Biochemist: Which surface of the target, a bacterial GYD domain-containing protein, does this 84-residue minibinder cover?

The target sequence is MRMMLRVSIPAEEGNKAIKDGSMGKIIEQTLSDLKPEAAYFTADGGWRTAYLFLEVKDSSDMPYVAERFFFAFNATVELIPVMNVDELQKGLPRAMAALAG

The starting binder is MKLENIKGLAPEDLNRFASVVEARYGGDPDLEVTLYNLDDDHIGLYVFNPRTMRLRGVMVSKEEIRQMRRPELILAWLRDMESQ

Folding the sequences together gives this model.
């Protein structure tokens, strides 16, 4: 299942990780381990936030994806299922057929 | 709610924290809430909806749990975590 991982990093933890160089190191290791199809970094609601888009095959794999950010940043994590355009188009015919009834 | 192998907290501290978490999320039958022993000093909290496959997770220190001596403090902590 294609999922969006949202990692919300507290300001103090983020500042410390930038100053000591560990932020870049942790990001590099995360990209190597998780191999997301896309990764974005922003400020969301005033927090340093990472959005990673990746495959999670089974719900039992969710802790493996999420747990690293607790120790790295004392972060709050979210995983949410998402669709790309092709997945949306694949799902629409069944949804439209249900409504046409 | 599921409590998994939690160690290093007095029963009154754990029960106070767990009771507020249960009151916050336990009214929603779609949510699976887990508190688990993450390590010697920390507890993990997962709130999972298996119907939507949505997960929210956070770590909290056992010392923070001890310091949240009143339910109001625990509820405030939960609301802050939810706003991130």
């Amino acid at each position: 299942m294609r999922m969006m991982l949202r990692v919300s990093i507290p300001a103090e933890e983020g500042n410390k990780a930038i100053k000591d160089g560990s932020m870049g190191k942790i990001i590099e290791q995360t990209l190597s381990d998780l191999k997301p199809e896309a990764a974005y970094f922003t400020a969301d609601g005033g927090w340093r936030t990472a959005y990673l888009f990746l495959e999670v095959k089974d719900s039992s794999d969710m802790p493996y994806v999420a747990e690293r950010f607790f120790f790295a940043f004392n972060a709050t994590v979210e995983l949410i299922p998402v669709m790309n355009v092709d997945e949306l188009q694949k799902g629409l015919p069944r949804a439209m057929a249900a409504l046409a009834g | 709610m599921k409590l998994e192998n939690i160690k290093g907290l007095a029963p009154e501290d754990l029960n106070r924290f767990a009771s507020v978490v249960e009151a916050r999320y336990g009214g929603d039958p779609d949510l699976e809430v887990t508190l688990y022993n993450l390590d010697d000093d920390h507890i993990g909290l997962y709130v999972f909806n298996p119907r939507t496959m949505r997960l929210r997770g956070v770590m909290v220190s056992k010392e923070e749990i001890r310091q949240m001596r009143r339910p109001e403090l625990i509820l405030a902590w939960l609301r802050d975590m939810e706003s991130q």

Structural biologist: It covers an exposed strand edge and the neighboring helical face. The binder's fourth strand pairs with the backbone of target V77 and L79, while its second and third strands face target M62, E67, F70 and F71. Every structure and effect here comes from computational prediction of the interface, not measurement.

Biochemist: Call the best design so far the parent sequence. Should D39T+L55V be avoided?

Structural biologist: Yes, predicted binding drops sharply. Binder D39 only grazes target F71, whereas L55, on the fourth strand, rests against target M62 and L79. The variant has no reliable placement, and this pair alone cannot tell us which edit is responsible.

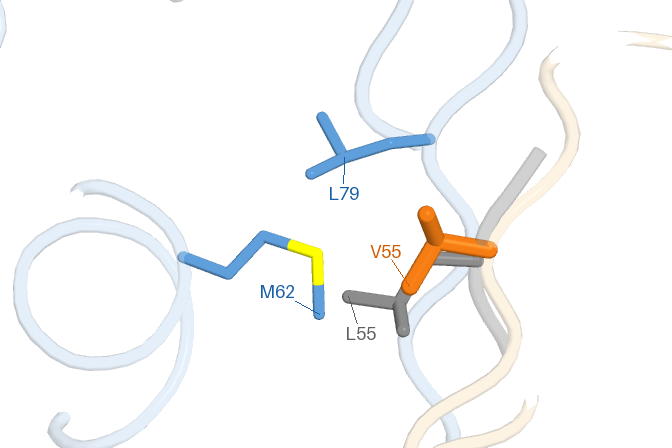
L55V beside target M62 and L79, with the old side chain gray, the new one orange and target residues blue. Here and below, any dashes link polar atoms that lie close in one sampled model; the discussion ignores those that don't recur across predictions.

Biochemist: Would L38F+M53Q be a gain or a loss for binding?

Structural biologist: A predicted loss. Binder L38 lies against target F70 and F71, and binder M53 against target M1, S59, M62 and P81. Docking becomes uncertain. Extra bulk at 38 or extra polarity at 53 could be the cause.

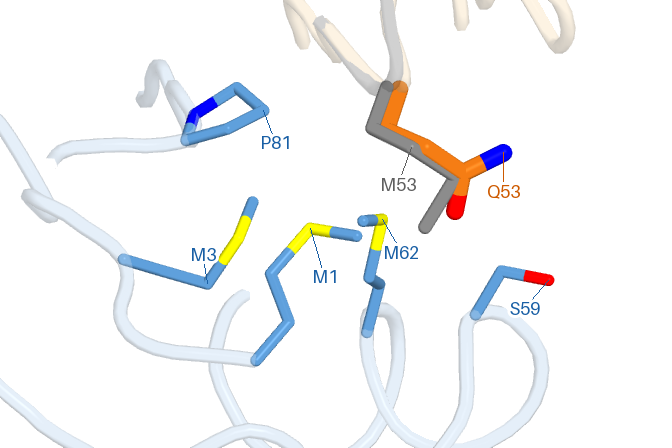
M53Q among target M1, M3, S59, M62 and P81.

Biochemist: Following G57M, how does the binder compare with the parent sequence?

Structural biologist: It is predicted to bind far worse. Binder G57 makes a backbone hydrogen bond with target V77, and with methionine no dependable complex emerges. I infer that the paired strands leave little room for a side chain here.

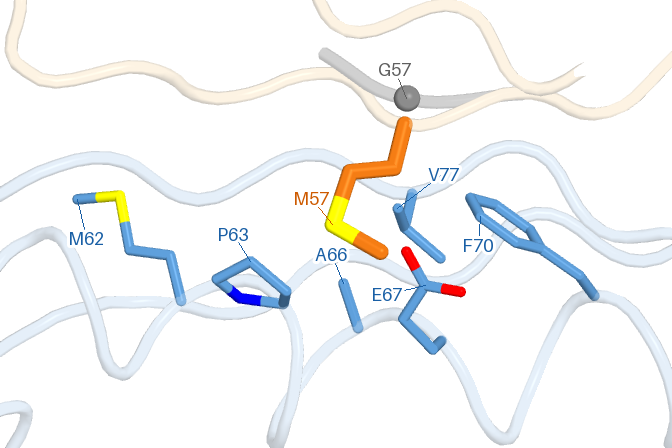
G57M laid onto the parent's pose, near target A66, F70 and V77.

Biochemist: Does L55V alone compromise recognition of the target?

Structural biologist: Yes, modelled recognition is severely compromised. Leucine reaches target M62 and L79, while the valine variant finds no convincing position. The shorter side chain probably underfills this hydrophobic spot, and it could account for the earlier loss without D39T.

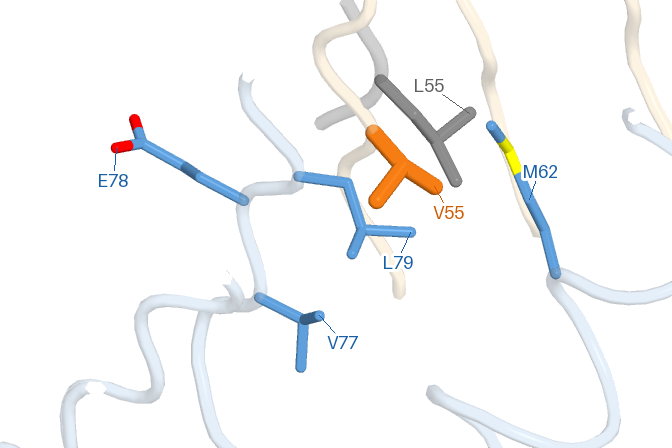
L55V with target M62, V77, E78 and L79.

Biochemist: What's the effect of L38G on binding?

Structural biologist: Negative, and strongly so in the prediction. Glycine removes the side chain that meets target F70 and F71, and the binding mode becomes unclear. Its flexibility may also loosen the binder's second strand.

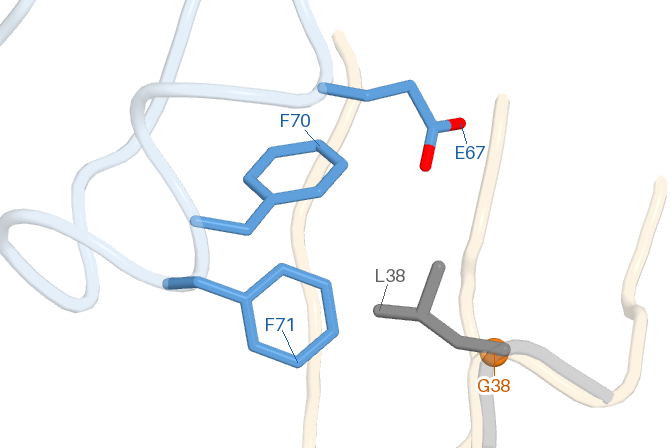
L38G laid onto the parent's pose, beside target E67, F70 and F71.

Biochemist: Tell me if L38D compromises binding.

Structural biologist: Yes, computed binding falls steeply, and the binder cannot be placed with confidence. Aspartate would put a negative charge where leucine touches the target's phenylalanines, close to its acidic E67. Both burial and repulsion could be costly.

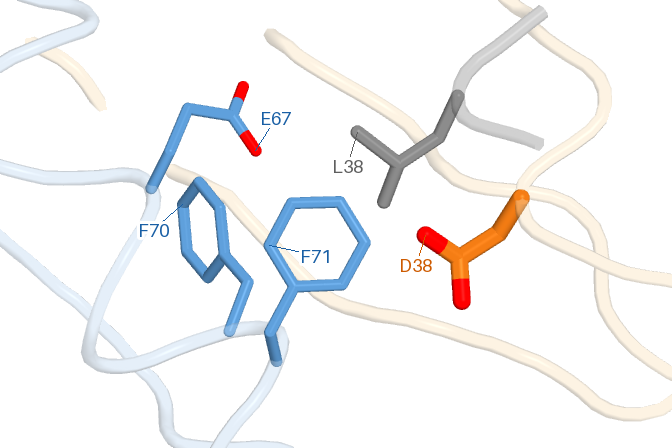
L38D with target E67, F70 and F71.

Biochemist: Should F48V be avoided?

Structural biologist: Yes, expected binding is much weaker. Binder F48, on the third strand, leans on target M62, and the variant has no settled arrangement. Valine probably cannot span the distance that the ring covers.

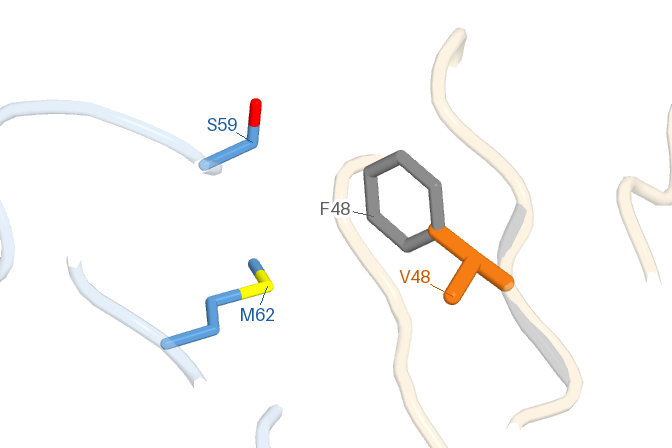
F48V near target S59 and M62.

Biochemist: Would L55F+Q84H be a gain or a loss?

Structural biologist: A predicted gain, and this becomes the parent sequence. F55 keeps leucine's contacts with target M62 and L79, including the backbone bond to L79, and also reaches A66. At the binder's end, H84 stays against target W47 and keeps a backbone hydrogen bond to R6, adding one to S8 but losing glutamine's bond to T76. Binder Y46 also picks up target P63. Fuller hydrophobic packing is plausible, but neither edit can take the credit alone.

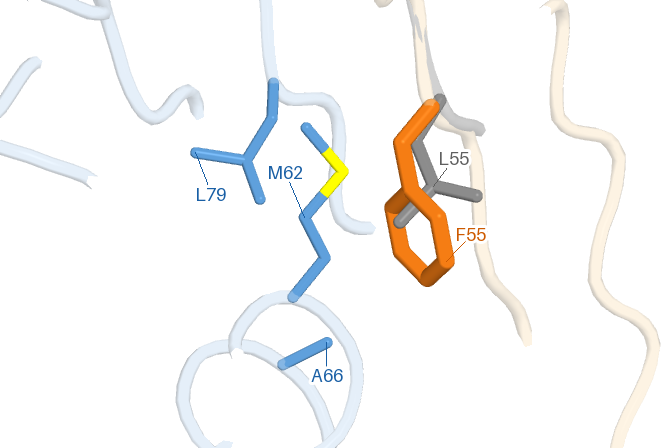
L55F with target M62, A66 and L79.

Biochemist: Following Y36F+F48I, how does the binder compare with this parent sequence?

Structural biologist: Its modelled binding is far worse. Position 36, on the binder's second strand, loses the hydroxyl that bonds to target E67 and now only brushes it. I48 does not maintain phenylalanine's contacts with target S59 and M62. Binder Y46 and M53 also let go of target P63 and P81, respectively. Either edit may contribute.

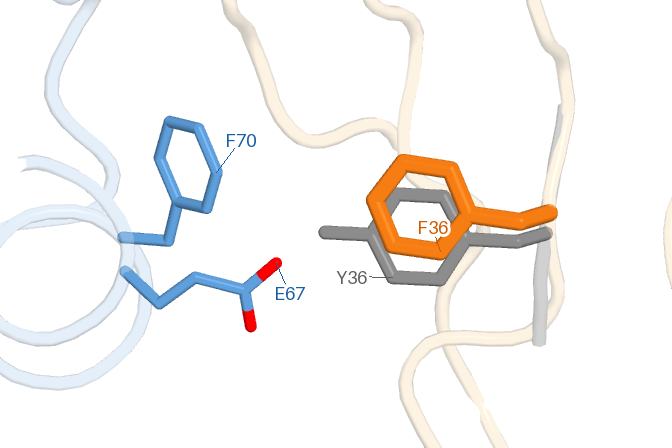
Y36F beside target E67 and F70.

Biochemist: Does V58I compromise recognition?

Structural biologist: Yes, predicted recognition suffers. Binder V58 skims target F70, A75 and T76. Isoleucine sits more firmly on T76, and binder M81 gains contact with target W47, so the contacts don't explain the decline.

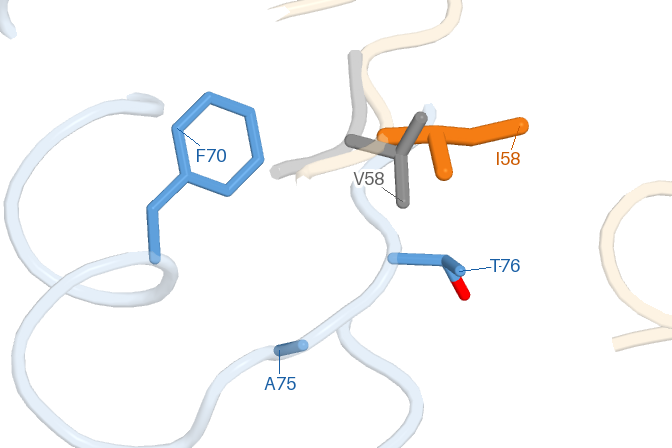
V58I with target F70, A75 and T76.

Biochemist: And the effect of V58K?

Structural biologist: Neutral, as computed. Where valine makes only glancing contact, lysine lies along target T76 and hydrogen-bonds to the backbone of N74. The cost of restraining a flexible, well-hydrated side chain may offset that bond. The parent sequence keeps V58.

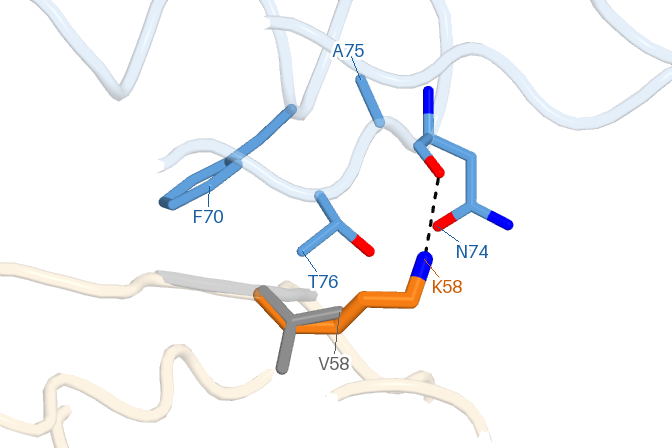
V58K with target F70, N74, A75 and T76.

Biochemist: Tell me if Y36H+Y46V compromises binding.

Structural biologist: Yes, it is expected to weaken. Both binder tyrosines hydrogen-bond to target E67, and Y46 also rests on target P63 and F70. Neither replacement keeps a lasting contact, perhaps for lack of reach, though their effects cannot be separated.

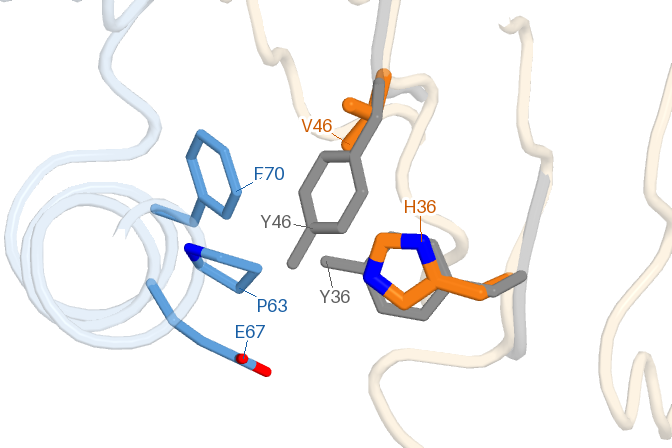
Y36H+Y46V near target P63, E67 and F70.

Biochemist: Should R56N be avoided?

Structural biologist: Yes, predicted binding drops a long way. Binder R56 lies across target T76 and forms a salt bridge with E78. With asparagine, which is both shorter and uncharged, the complex is poorly defined.

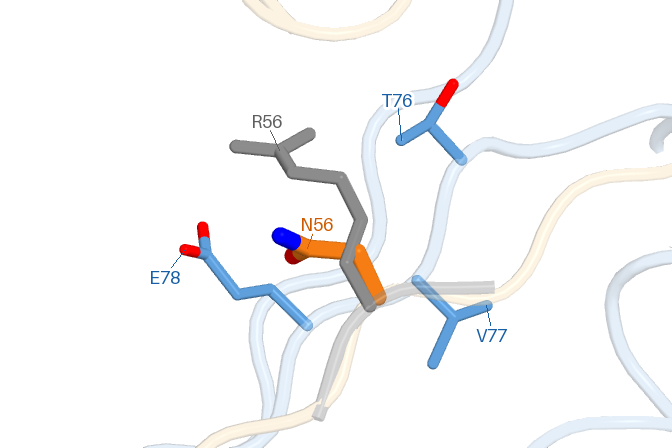
R56N laid onto the parent's pose, with target T76, V77 and E78.

Biochemist: Would G57M be a gain or a loss in the current parent sequence?

Structural biologist: Again a large predicted loss. Glycine still pairs with target V77, and methionine again leaves the docking unresolved. The apparent crowding persists with binder F55 and H84 present.

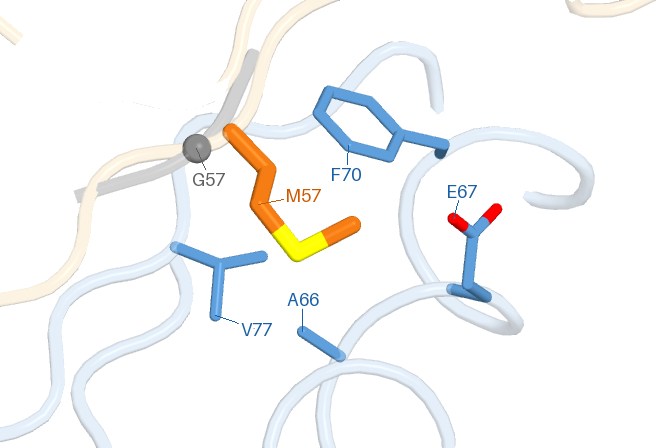
G57M among target A66, E67, F70 and V77.

Biochemist: Following F55L+G57V, how does the binder compare?

Structural biologist: It is computed to bind far worse than the parent sequence, with no trustworthy placement. The edits remove the ring that reaches target A66 and add a branched side chain where glycine pairs with target V77. Crowding at 57 would fit the methionine results, but valine's share is not isolated.

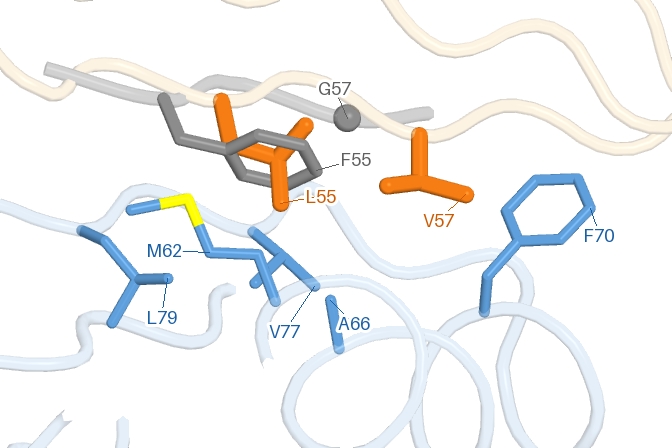
F55L+G57V with target M62, A66, F70, V77 and L79.

Biochemist: Does R56K compromise recognition?

Structural biologist: No, predicted recognition improves, and K56 joins the parent sequence. Lysine lies against target T76 and E78, although arginine's salt bridge is gone. Binder L38, D39 and F55 gain contacts with target E67, F71 and P63, respectively. Given the asparagine result, a long, positive side chain seems useful, and the slimmer lysine may let the interface settle more closely.

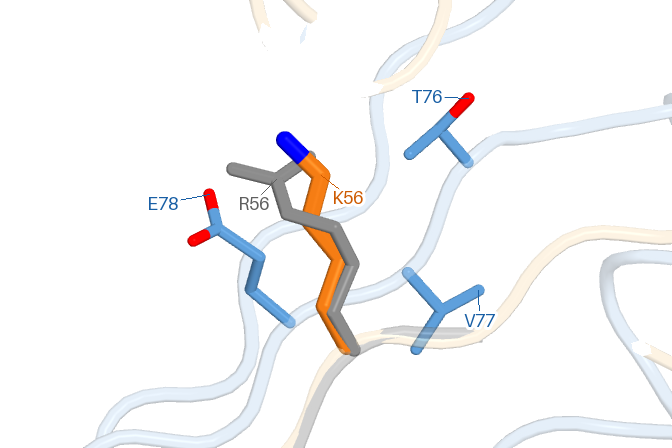
R56K beside target T76, V77 and E78.

Biochemist: What's the effect of Y36K?

Structural biologist: Positive, by a large predicted margin, so it is carried forward. Tyrosine's hydrogen bond to target E67 becomes a salt bridge from lysine. A full opposite charge probably complements that carboxylate better than a neutral hydroxyl does.

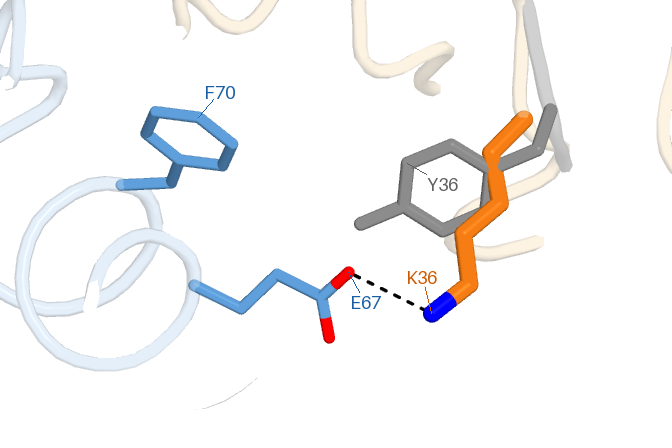
Y36K with target E67 and F70.

Biochemist: Tell me if L38K+F48Q compromises binding.

Structural biologist: Yes, modelled binding is badly compromised. K38 forms a salt bridge with target E67 but gives up leucine's packing against F70 and F71, while Q48 hardly reaches the ring's former partners, target S59 and M62. Binder M53 trades target P81 for target V56 and M62. Binder Y46 and F55 lose target P63, with F55 gaining F70. The charge pair apparently cannot repay the lost packing, though either edit could be at fault.

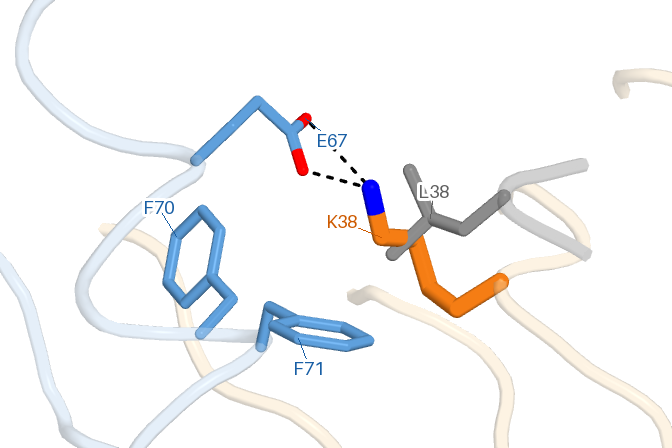
L38K beside target E67, F70 and F71.

Biochemist: Which variant ranks best overall?

Structural biologist: The one carrying Y36K+L55F+R56K+Q84H, which has a confidently modelled interface and is predicted to bind far better than the start.

Its sequence is MKLENIKGLAPEDLNRFASVVEARYGGDPDLEVTLKNLDDDHIGLYVFNPRTMRFKGVMVSKEEIRQMRRPELILAWLRDMESH

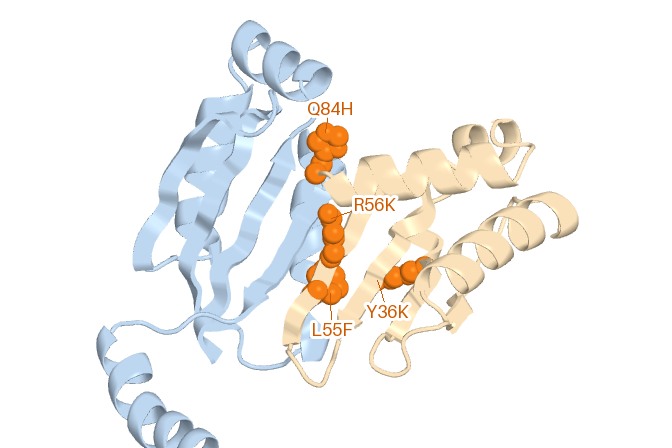
The whole final complex, with the target pale blue, the binder pale orange and side chains that differ from the start as orange spheres.

Biochemist: So what does this target want from a binder?

Structural biologist: The predictions favor a strand that pairs with target L79 and V77 through binder positions 55 and 57, with a large hydrophobic residue at 55 and glycine at 57. Around it they favor nonpolar coverage: binder L38 on target F70 and F71, and binder F48 and F55 on target M62. The best design also keeps Y46 bonded to target E67, M53 and M59 packed at either end of the pairing, and H84 against target W47, though their individual contributions are not isolated.

Lysine is favored at binder 36 and 56, facing target E67 and E78, but brings no predicted benefit at 58. The predictions argue against bulk at 57, valine at 48 or 55, glycine or aspartate at 38, asparagine at 56 and isoleucine at 58. Overall, they favor matching the target's acidic residues while keeping its hydrophobic face covered.